Biochemist: The target is the Activator of Hsp90 ATPase homologue 1/2-like C-terminal domain-containing protein from Agrococcus.

Target sequence: MPEFENPPATVDVPGVRVTRIVAVDADRGTVWRCLTEPELLARWLGDIAAFPDGVVAGATGRFAWTGEVVLAARIRELEPGSRFVFDWAEGILSDKASTVEMTLRDVDGQTQVHLVESGFPLEGDDASKRESLRALAAGWTVELDELVDLAEHLESASS

Starting nanobody, numbered sequentially along the chain: QVQLQESGGGLVQAGGSLRLSCTASGRTSRIFAMGWFRQAPGKDREFVAAIILSIGITDNAGSVKGRFTISRDNAKNTVYLQMNSLKPEDTAVYYCAADNFHYGRMSDNPAYWGQGTQVTVSS

Folding the sequences together gives this model.
């Protein structure tokens, strides 16, 4: 039987935020590689991830998906092995960018990934905003499940 | 490398109903949303409806609200478009689409497309 199941992402409508917390049966270093090596990043978050000047604070880059969706990105904070924060926006970076924060912790022999996305623009009435946040949360639920699978696969291959 | 296969199109009188189906195959694990677009002759392709596969949230274009219902059967990797109260202006080629990312909804240029199925609504 499965040992655990990660809960889906949740929404905070007044705060205009999406949060997901997942437990990963892999070393924190393995998970960190999945967040910061562009080739690995492109296996769970987009089809292409490119940071021409490297994955360092202040660097700009992009994520791209099949169908020509492109999000421009800028790294705000990077604390090796523990915290990765970036802004991103469809097209070009603007004051309408949202912020993605990922924090890693060791918990009970596993790595916890705590993701928050916030600050993105929403249009419409309260019902439309709630639906948008739920759809964004569904997106992060899928993406972080892919991260968990990738990191655990890499970990088992190294043992 | 997702393949989409539509079925269920055809000719129907105004006021009638049709049900379209679309089955996804191949590498479907990253598919976030599936849905339908349509294109009438001489017009731009337009969004019709989409569903987020994991949670069942739907979005419909205003022109079809109350008349068209999108649904899913995840066990079969299939989505359905139930089209009721059909009008001649619903005549178009209907394309199934699938997207591996969208910012709050299915994108305007989804990653994967079917070949299309003709729906013709006669007066």
């Amino acid at each position: 039987m499965p040992e655990f199941e990660n809960p889906p992402a949740t929404v905070d409508v007044p705060g205009v935020r999406v949060t997901r917390i997942v437990a990963v049966d892999a070393d924190r270093g393995t998970v960190w590689r999945c967040l910061t090596e562009p080739e690995l990043l492109a296996r769970w978050l987009g089809d292409i991830a490119a940071f021409p000047d490297g994955v360092v604070a202040g660097a700009t880059g992009r994520f791209a998906w099949t169908g020509e969706v492109v999000l421009a990105a800028r790294i705000r904070e990077l604390e090796p092995g523990s915290r990765f924060v970036f802004d991103w926006a469809e097209g070009i970076l603007s004051d309408k960018a949202s912020t993605v924060e990922m924090t890693l912790r060791d918990v009970d022999g596993q790595t916890q990934v705590h993701l928050v996305e916030s600050g993105f623009p929403l249009e419409g009435d309260d019902a439309s905003k709630r639906e948008s946040l739920r759809a964004l949360a569904a997106g992060w639920t899928v993406e972080l499940d892919e991260l968990v699978d990738l990191a655990e696969h890499l970990e088992s291959a190294s043992s | 490398q997702v393949q989409l296969q539509e079925s269920g199109g055809g000719l129907v009188q105004a006021g009638g109903s049709l049900r379209l189906s679309c089955t996804a195959s191949g590498r479907t694990s990253r598919i976030f949303a599936m849905g339908w677009f349509r294109q009438a002759p001489g017009k731009d392709r337009e969004f019709v409806a989409a569903i987020i596969l994991s949670i069942g949230i739907t979005d419909n274009a205003g022109s079809v609200k109350g008349r068209f219902t999108i649904s899913r059967d995840n066990a079969k990797n299939t989505v359905y478009l139930q089209m009721n109260s059909l009008k001649p202006e619903d005549t178009a080629v209907y394309y199934c689409a699938a997207d591996n990312f969208h910012y709050g909804r299915m994108s305007d240029n989804p990653a994967y497309w079917g070949q299309g199925t003709q729906v013709t609504v006669s007066s």

Structural biologist: All the structures and effects we discuss come from a prediction model rather than measurement, so real binding may differ.

Biochemist: Can the nanobody with Asp99→His in CDR3 out-bind the starting design?

Structural biologist: Yes, it is predicted to. Neither side chain makes a steady contact with the target, so the contacts don't explain the gain. Removing a negative charge may help against this acidic protein. This design becomes the current lead.

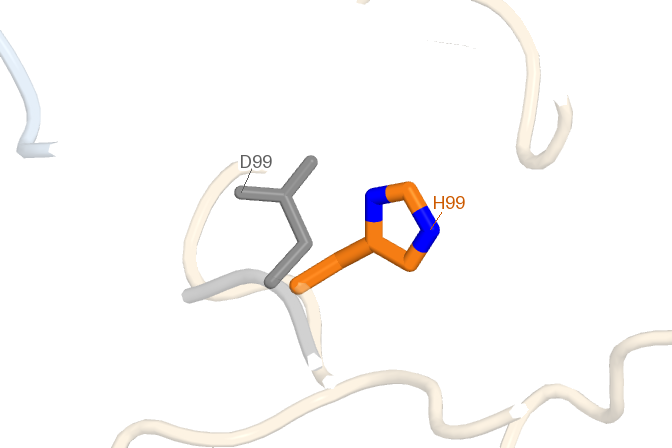
Asp99→His, with the old side chain gray and the new one orange; target residues, blue in these close-ups, are too distant to appear here. These views use one predicted model apiece and draw its polar contacts as dashes; the text counts only contacts that most of the models share.

Biochemist: Should Ala111→Leu, also in CDR3, be avoided?

Structural biologist: Yes, predicted binding drops sharply. The alanine rests against the target's Thr66, whereas with leucine the model cannot place the nanobody confidently. There may be too little room for a larger, branched side chain. Alanine stays.

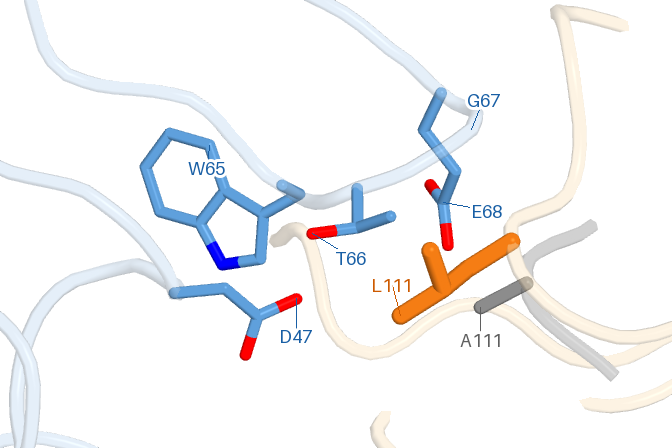
Ala111→Leu beside target residues Asp47, Trp65, Thr66, Gly67 and Glu68.

Biochemist: Relative to the current lead, would Asn100→Asp be expected to raise or lower binding?

Structural biologist: Lower it, most likely, and by a lot. This CDR3 asparagine hydrogen-bonds to the target's Asp47 and, through its backbone, to Trp65. The variant has no reliable pose. Aspartate is nearly the same shape, but it presumably replaces a hydrogen-bond donor with a charge that Asp47 repels.

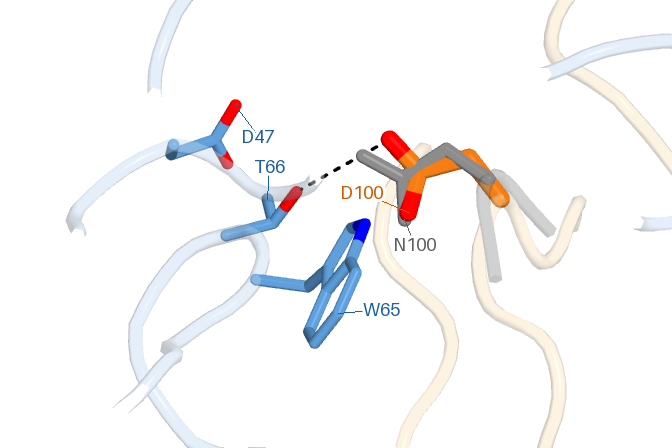
Asn100→Asp near the target's Asp47, Trp65 and Thr66.

Biochemist: Can an Arg30→Asn variant, changed in CDR1, beat the current lead?

Structural biologist: No, it falls far short in the prediction. The arginine forms a salt bridge with the target's Asp47, hydrogen-bonds to the Gly46 backbone and lies against Glu146. With asparagine, no convincing complex emerges. A short, neutral side chain probably cannot span those partners or complement their charge.

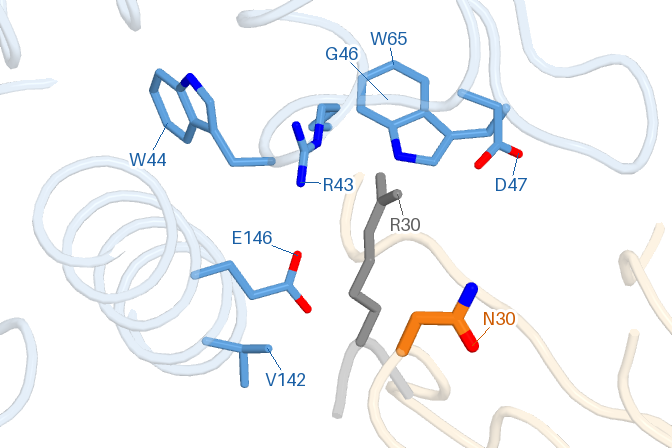
Arg30→Asn with target residues including Gly46, Asp47 and Glu146.

Biochemist: Is His102→Leu in CDR3 a substitution to avoid?

Structural biologist: Yes, modelled binding drops. The histidine sits against Leu136, Gly139, Trp140 and Glu143 on a target helix, and hydrogen-bonds to Glu143. Leucine leaves the pose uncertain. That patch is partly hydrophobic, but a branched side chain may fit it less well than a flat ring.

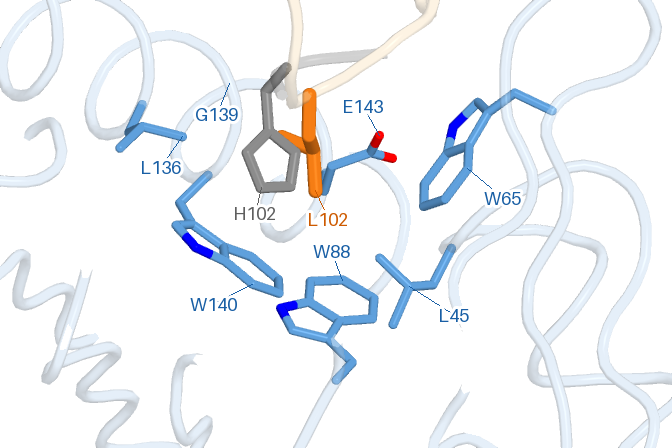
His102→Leu among target residues including Leu136, Gly139, Trp140 and Glu143.

Biochemist: Would Asp108→Ser be expected to strengthen or weaken binding?

Structural biologist: Weaken it, most likely. This CDR3 aspartate has no steady target contact, yet the serine variant lacks a dependable pose. The contacts offer no explanation, though the aspartate might support the loop's shape. Evidently, removing negative charge doesn't always help.

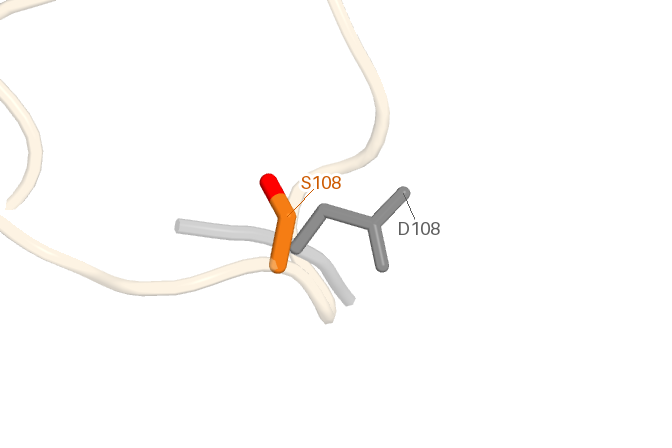
Asp108→Ser, with no target residue near enough to be drawn.

Biochemist: Can Phe32→Arg in CDR1 improve on the current lead?

Structural biologist: No, it is predicted to be much worse. The phenylalanine only grazes the target's Ala135 in this lead, but with arginine the model finds no trustworthy arrangement. The small, nonpolar residues on that stretch of helix probably give a charged group nothing to pair with.

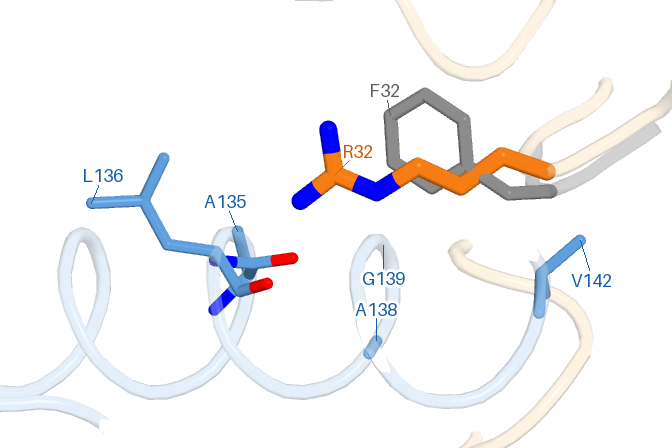
Phe32→Arg, with the variant laid onto the earlier design's pose, near target Ala135, Ala138, Gly139 and Val142.

Biochemist: Should we steer clear of Ser54→Thr in CDR2?

Structural biologist: Not necessarily; it's neutral in the prediction. Serine just brushes the target's Ala138, and threonine brushes Ala138 and Val142. The extra methyl group seems too peripheral to matter, so serine stays.

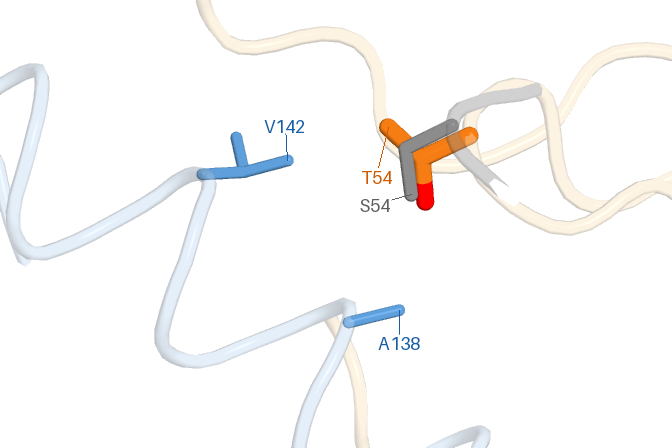
Ser54→Thr next to the target's Ala138 and Val142.

Biochemist: Which way would Tyr103→Arg in CDR3 be expected to move binding?

Structural biologist: Up, most likely. Tyrosine packs against the target's Leu136. Arginine keeps that contact, adds one with Trp88 and forms a salt bridge with Glu117 on a strand. Its length plausibly lets it lie along hydrophobic residues while delivering its charge to an acid beyond them. This is now the current lead.

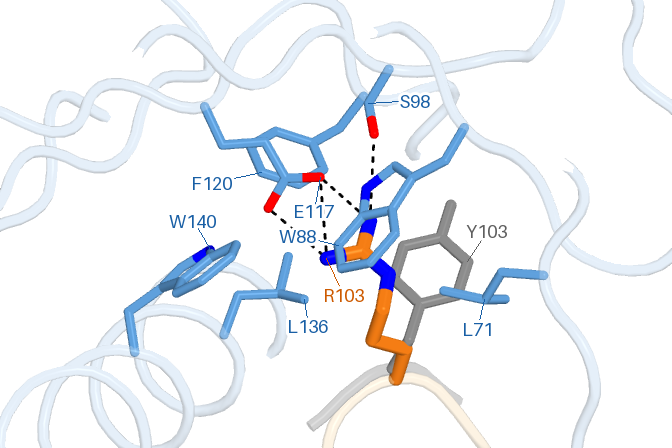
Tyr103→Arg with target residues including Trp88, Glu117 and Leu136.

Biochemist: Can a design with Phe101→Asn, in the same loop, out-bind that one?

Structural biologist: Yes, the model says it can. Phenylalanine contacts the target's Trp65, Glu68, Val69 and Leu71, with a backbone hydrogen bond to Glu68. Asparagine keeps only Trp65 and Val69. Nearby, the nanobody's Asn100 gains a hydrogen bond to target Asp47, and its Ala111 meets Thr66. Meanwhile His99 and Asn100 lose bonds to target Glu68, and Phe32 leaves Ala135.

That mixed exchange doesn't clearly explain the gain, though a smaller residue may let CDR3 settle more comfortably. Asn101 is carried forward.

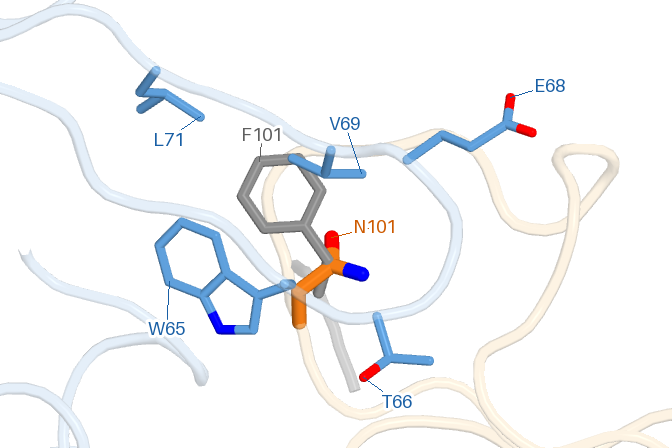
Phe101→Asn beside target residues Trp65, Glu68, Val69 and Leu71.

Biochemist: Should Ile55→Lys in CDR2 be avoided?

Structural biologist: Yes, computed binding falls steeply. Isoleucine lies against the target's Arg134 and Ala138. Lysine instead forms a salt bridge with Asp145, and the whole pose shifts. The nanobody's Ser29 and Arg30 lose target Glu146, its Phe32 moves from Ala138 to Val142, and its Asn100 picks up bonds to Thr66 and Glu68. The new salt bridge apparently cannot repay the disturbed fit along the helix.

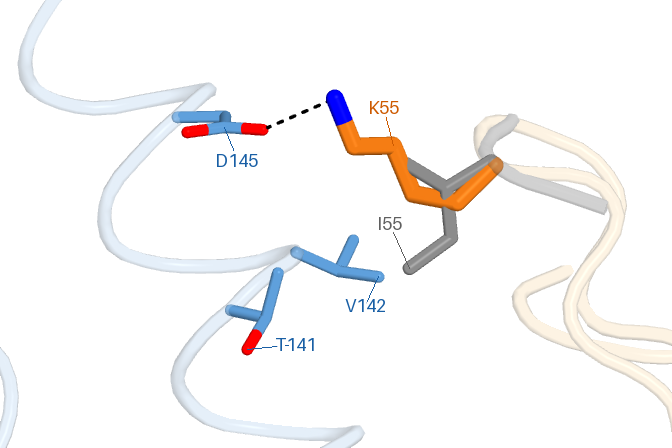
Ile55→Lys, with the old binder laid onto the new pose, near target Thr141, Val142 and Asp145.

Biochemist: Would Phe32→Asn be expected to raise or lower binding?

Structural biologist: Lower it, most likely, and severely. In the current lead the ring covers the target's Ala138 and Gly139, while asparagine gives no well-defined complex. With both a charged and a neutral polar residue faring badly, I infer that this spot needs a nonpolar partner.

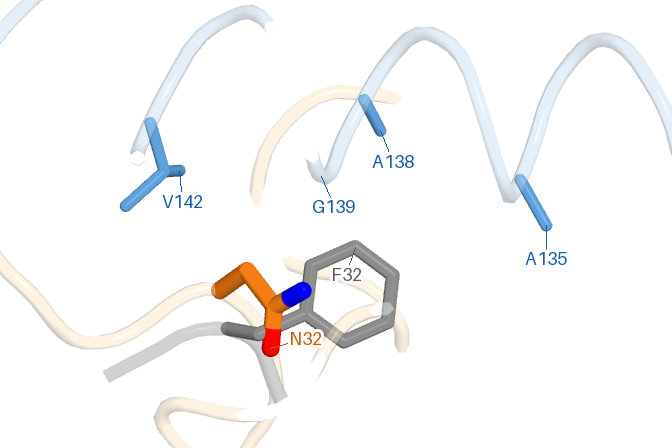
Phe32→Asn facing the target's Ala135, Ala138, Gly139 and Val142.

Biochemist: Can Arg30→Tyr outdo the current lead?

Structural biologist: No, it is predicted to fall short. Tyrosine contacts the target's Asp145 and Glu146 and hydrogen-bonds to Asp149, but gives up arginine's bonds to Gly46 and Asp47. The nanobody's Ser29 also loses its bond to target Glu146, and its Asn101 comes off Val69. Tyrosine costs less than asparagine did, yet neither supplies the positive charge this acidic region seems to favor.

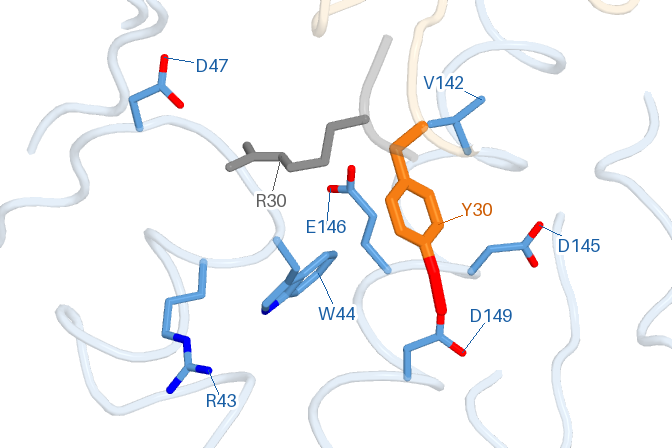
Arg30→Tyr with target residues including Asp47, Asp145, Glu146 and Asp149.

Biochemist: Is Asn100→Arg best avoided?

Structural biologist: Not necessarily; predicted binding is about the same. The hydrogen bond to the target's Asp47 becomes a salt bridge, and the backbone bond moves from Trp65 to Glu68. The nanobody's Asn101 also gains bonds to target Glu68. However, its Arg30 loses the Asp47 salt bridge while gaining a bond to the target's Arg43 backbone, and its Ala111 leaves Thr66. One arginine effectively takes over the other's partner, which may explain the tie. The lead is unchanged.

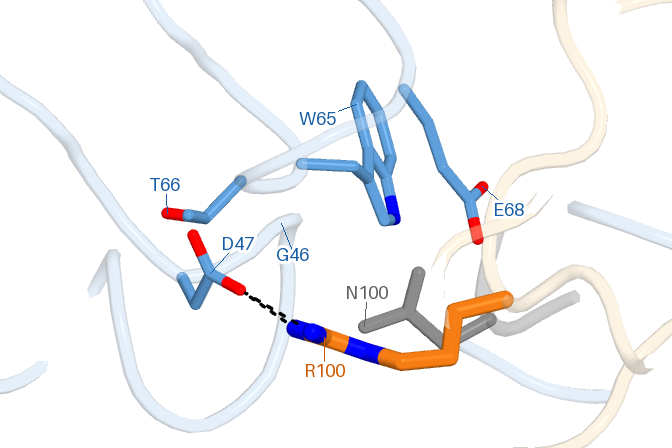
Asn100→Arg near target residues Gly46, Asp47, Trp65, Thr66 and Glu68.

Biochemist: Relative to the current lead, would Ile57→Gln + Asn100→Arg be expected to raise or lower binding?

Structural biologist: Raise it, most likely. In CDR2, isoleucine touches the target's Glu131 and Arg134. Glutamine gives up Arg134, but stays against Glu131 and hydrogen-bonds to its backbone. Arg100 again takes target Asp47 from Arg30, and both it and Asn101 bond to Glu68. The nanobody's Ser29 and Ala111 lose their contacts with target Glu146 and Thr66.

Since Arg100 alone ties, the glutamine probably matters, perhaps because an amide suits that polar stretch of helix. It isn't tested alone, though, so the gain may need both. The pair joins the current lead.

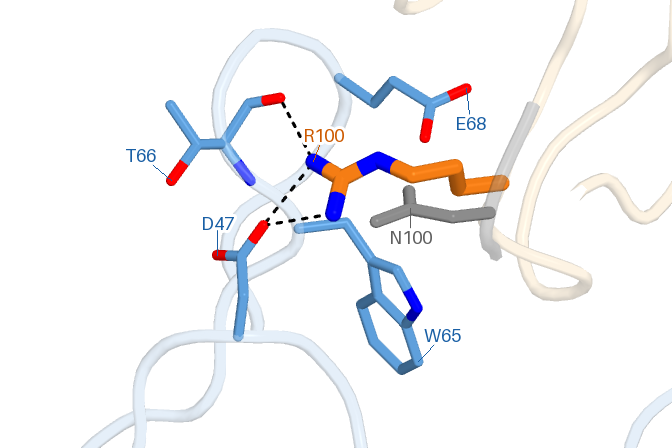
Asn100→Arg, one of the two substitutions, beside target Asp47, Trp65, Thr66 and Glu68.

Biochemist: Can a Phe32→Val variant out-bind that design?

Structural biologist: No, it ties in the prediction. Phenylalanine covers the target's Ala135, Ala138 and Gly139, while valine covers Gly139 and Val142. The nanobody's Ser29 regains its bond to target Glu146, its His102 loses contact with Glu143, and its Arg103 trades Trp65 for Leu136. Alongside the arginine and asparagine results, this suggests that being nonpolar matters more here than being aromatic. Phenylalanine stays.

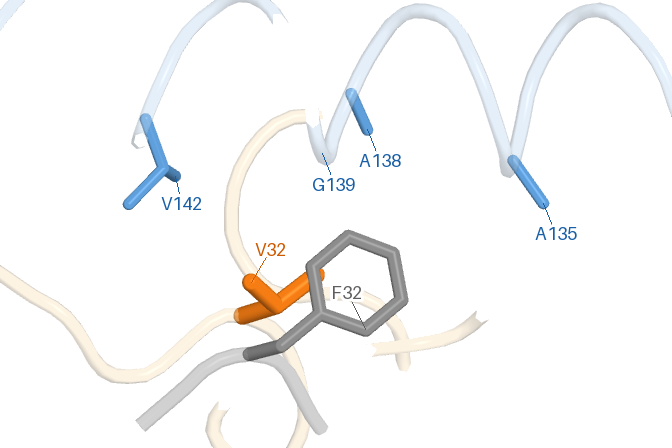
Phe32→Val against the target's Ala135, Ala138, Gly139 and Val142.

Biochemist: Should His102→Phe be avoided?

Structural biologist: No, it boosts predicted binding. Histidine in this lead contacts the target's Leu136, Gly139 and Glu143. Phenylalanine keeps all three and adds Trp65 and Trp140, linking a strand to the helix. Since leucine does worse here, hydrophobicity alone seems insufficient, and a flat aromatic ring probably fits best between the tryptophans. This substitution is kept.

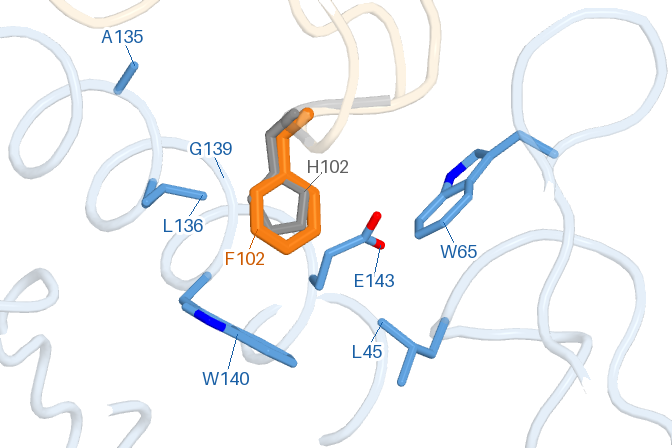
His102→Phe among target residues including Trp65, Leu136, Gly139, Trp140 and Glu143.

Biochemist: Which design comes out best overall?

Structural biologist: That one, carrying Ile57→Gln + Asp99→His + Asn100→Arg + Phe101→Asn + His102→Phe + Tyr103→Arg. It is predicted to bind far better than the starting nanobody, and its interface is modelled with confidence.

Its sequence is: QVQLQESGGGLVQAGGSLRLSCTASGRTSRIFAMGWFRQAPGKDREFVAAIILSIGQTDNAGSVKGRFTISRDNAKNTVYLQMNSLKPEDTAVYYCAAHRNFRGRMSDNPAYWGQGTQVTVSS

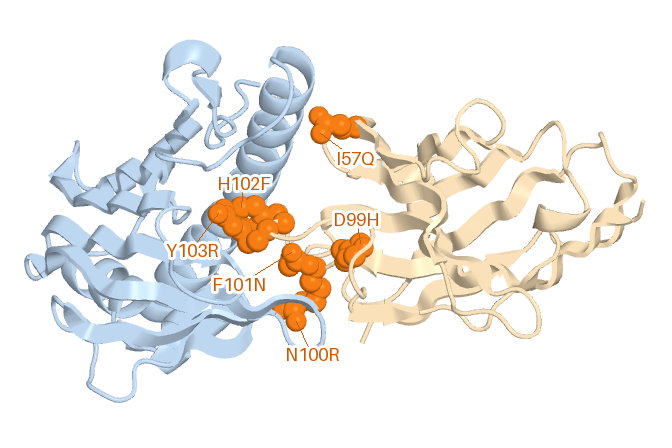
The whole final complex, with the target pale blue, the binder pale orange and the side chains that differ from the start as orange spheres.

Biochemist: So what does this target want from a binder?

Structural biologist: The predictions favor an aromatic ring at nanobody position 102, against the target's Trp65, Leu136 and Trp140, with arginines reaching the surrounding acids. Arg103 pairs with target Glu117. Arg100 pairs with Asp47, though asparagine does about as well there. Arg30 ends up paired with target Glu143 and bonded to the backbone of Arg43, Trp44 and Gly46.

They also favor polar groups around the target's Glu68, which bonds to the nanobody's His99 and Asn101 and to its backbone at 100, 101 and 111. Along the target helix, nonpolar residues at nanobody positions 32 and 55 cover Ala138, with Ile52 on Ala135, while Gln57, adopted together with Arg100, meets Glu131.

They argue against polar residues at nanobody position 32, lysine at 55, aspartate at 100, leucine at 102 or 111, and giving up Arg30 or Asp108. Positive charge appears to pay only where it reaches an acid without disturbing the packing around it.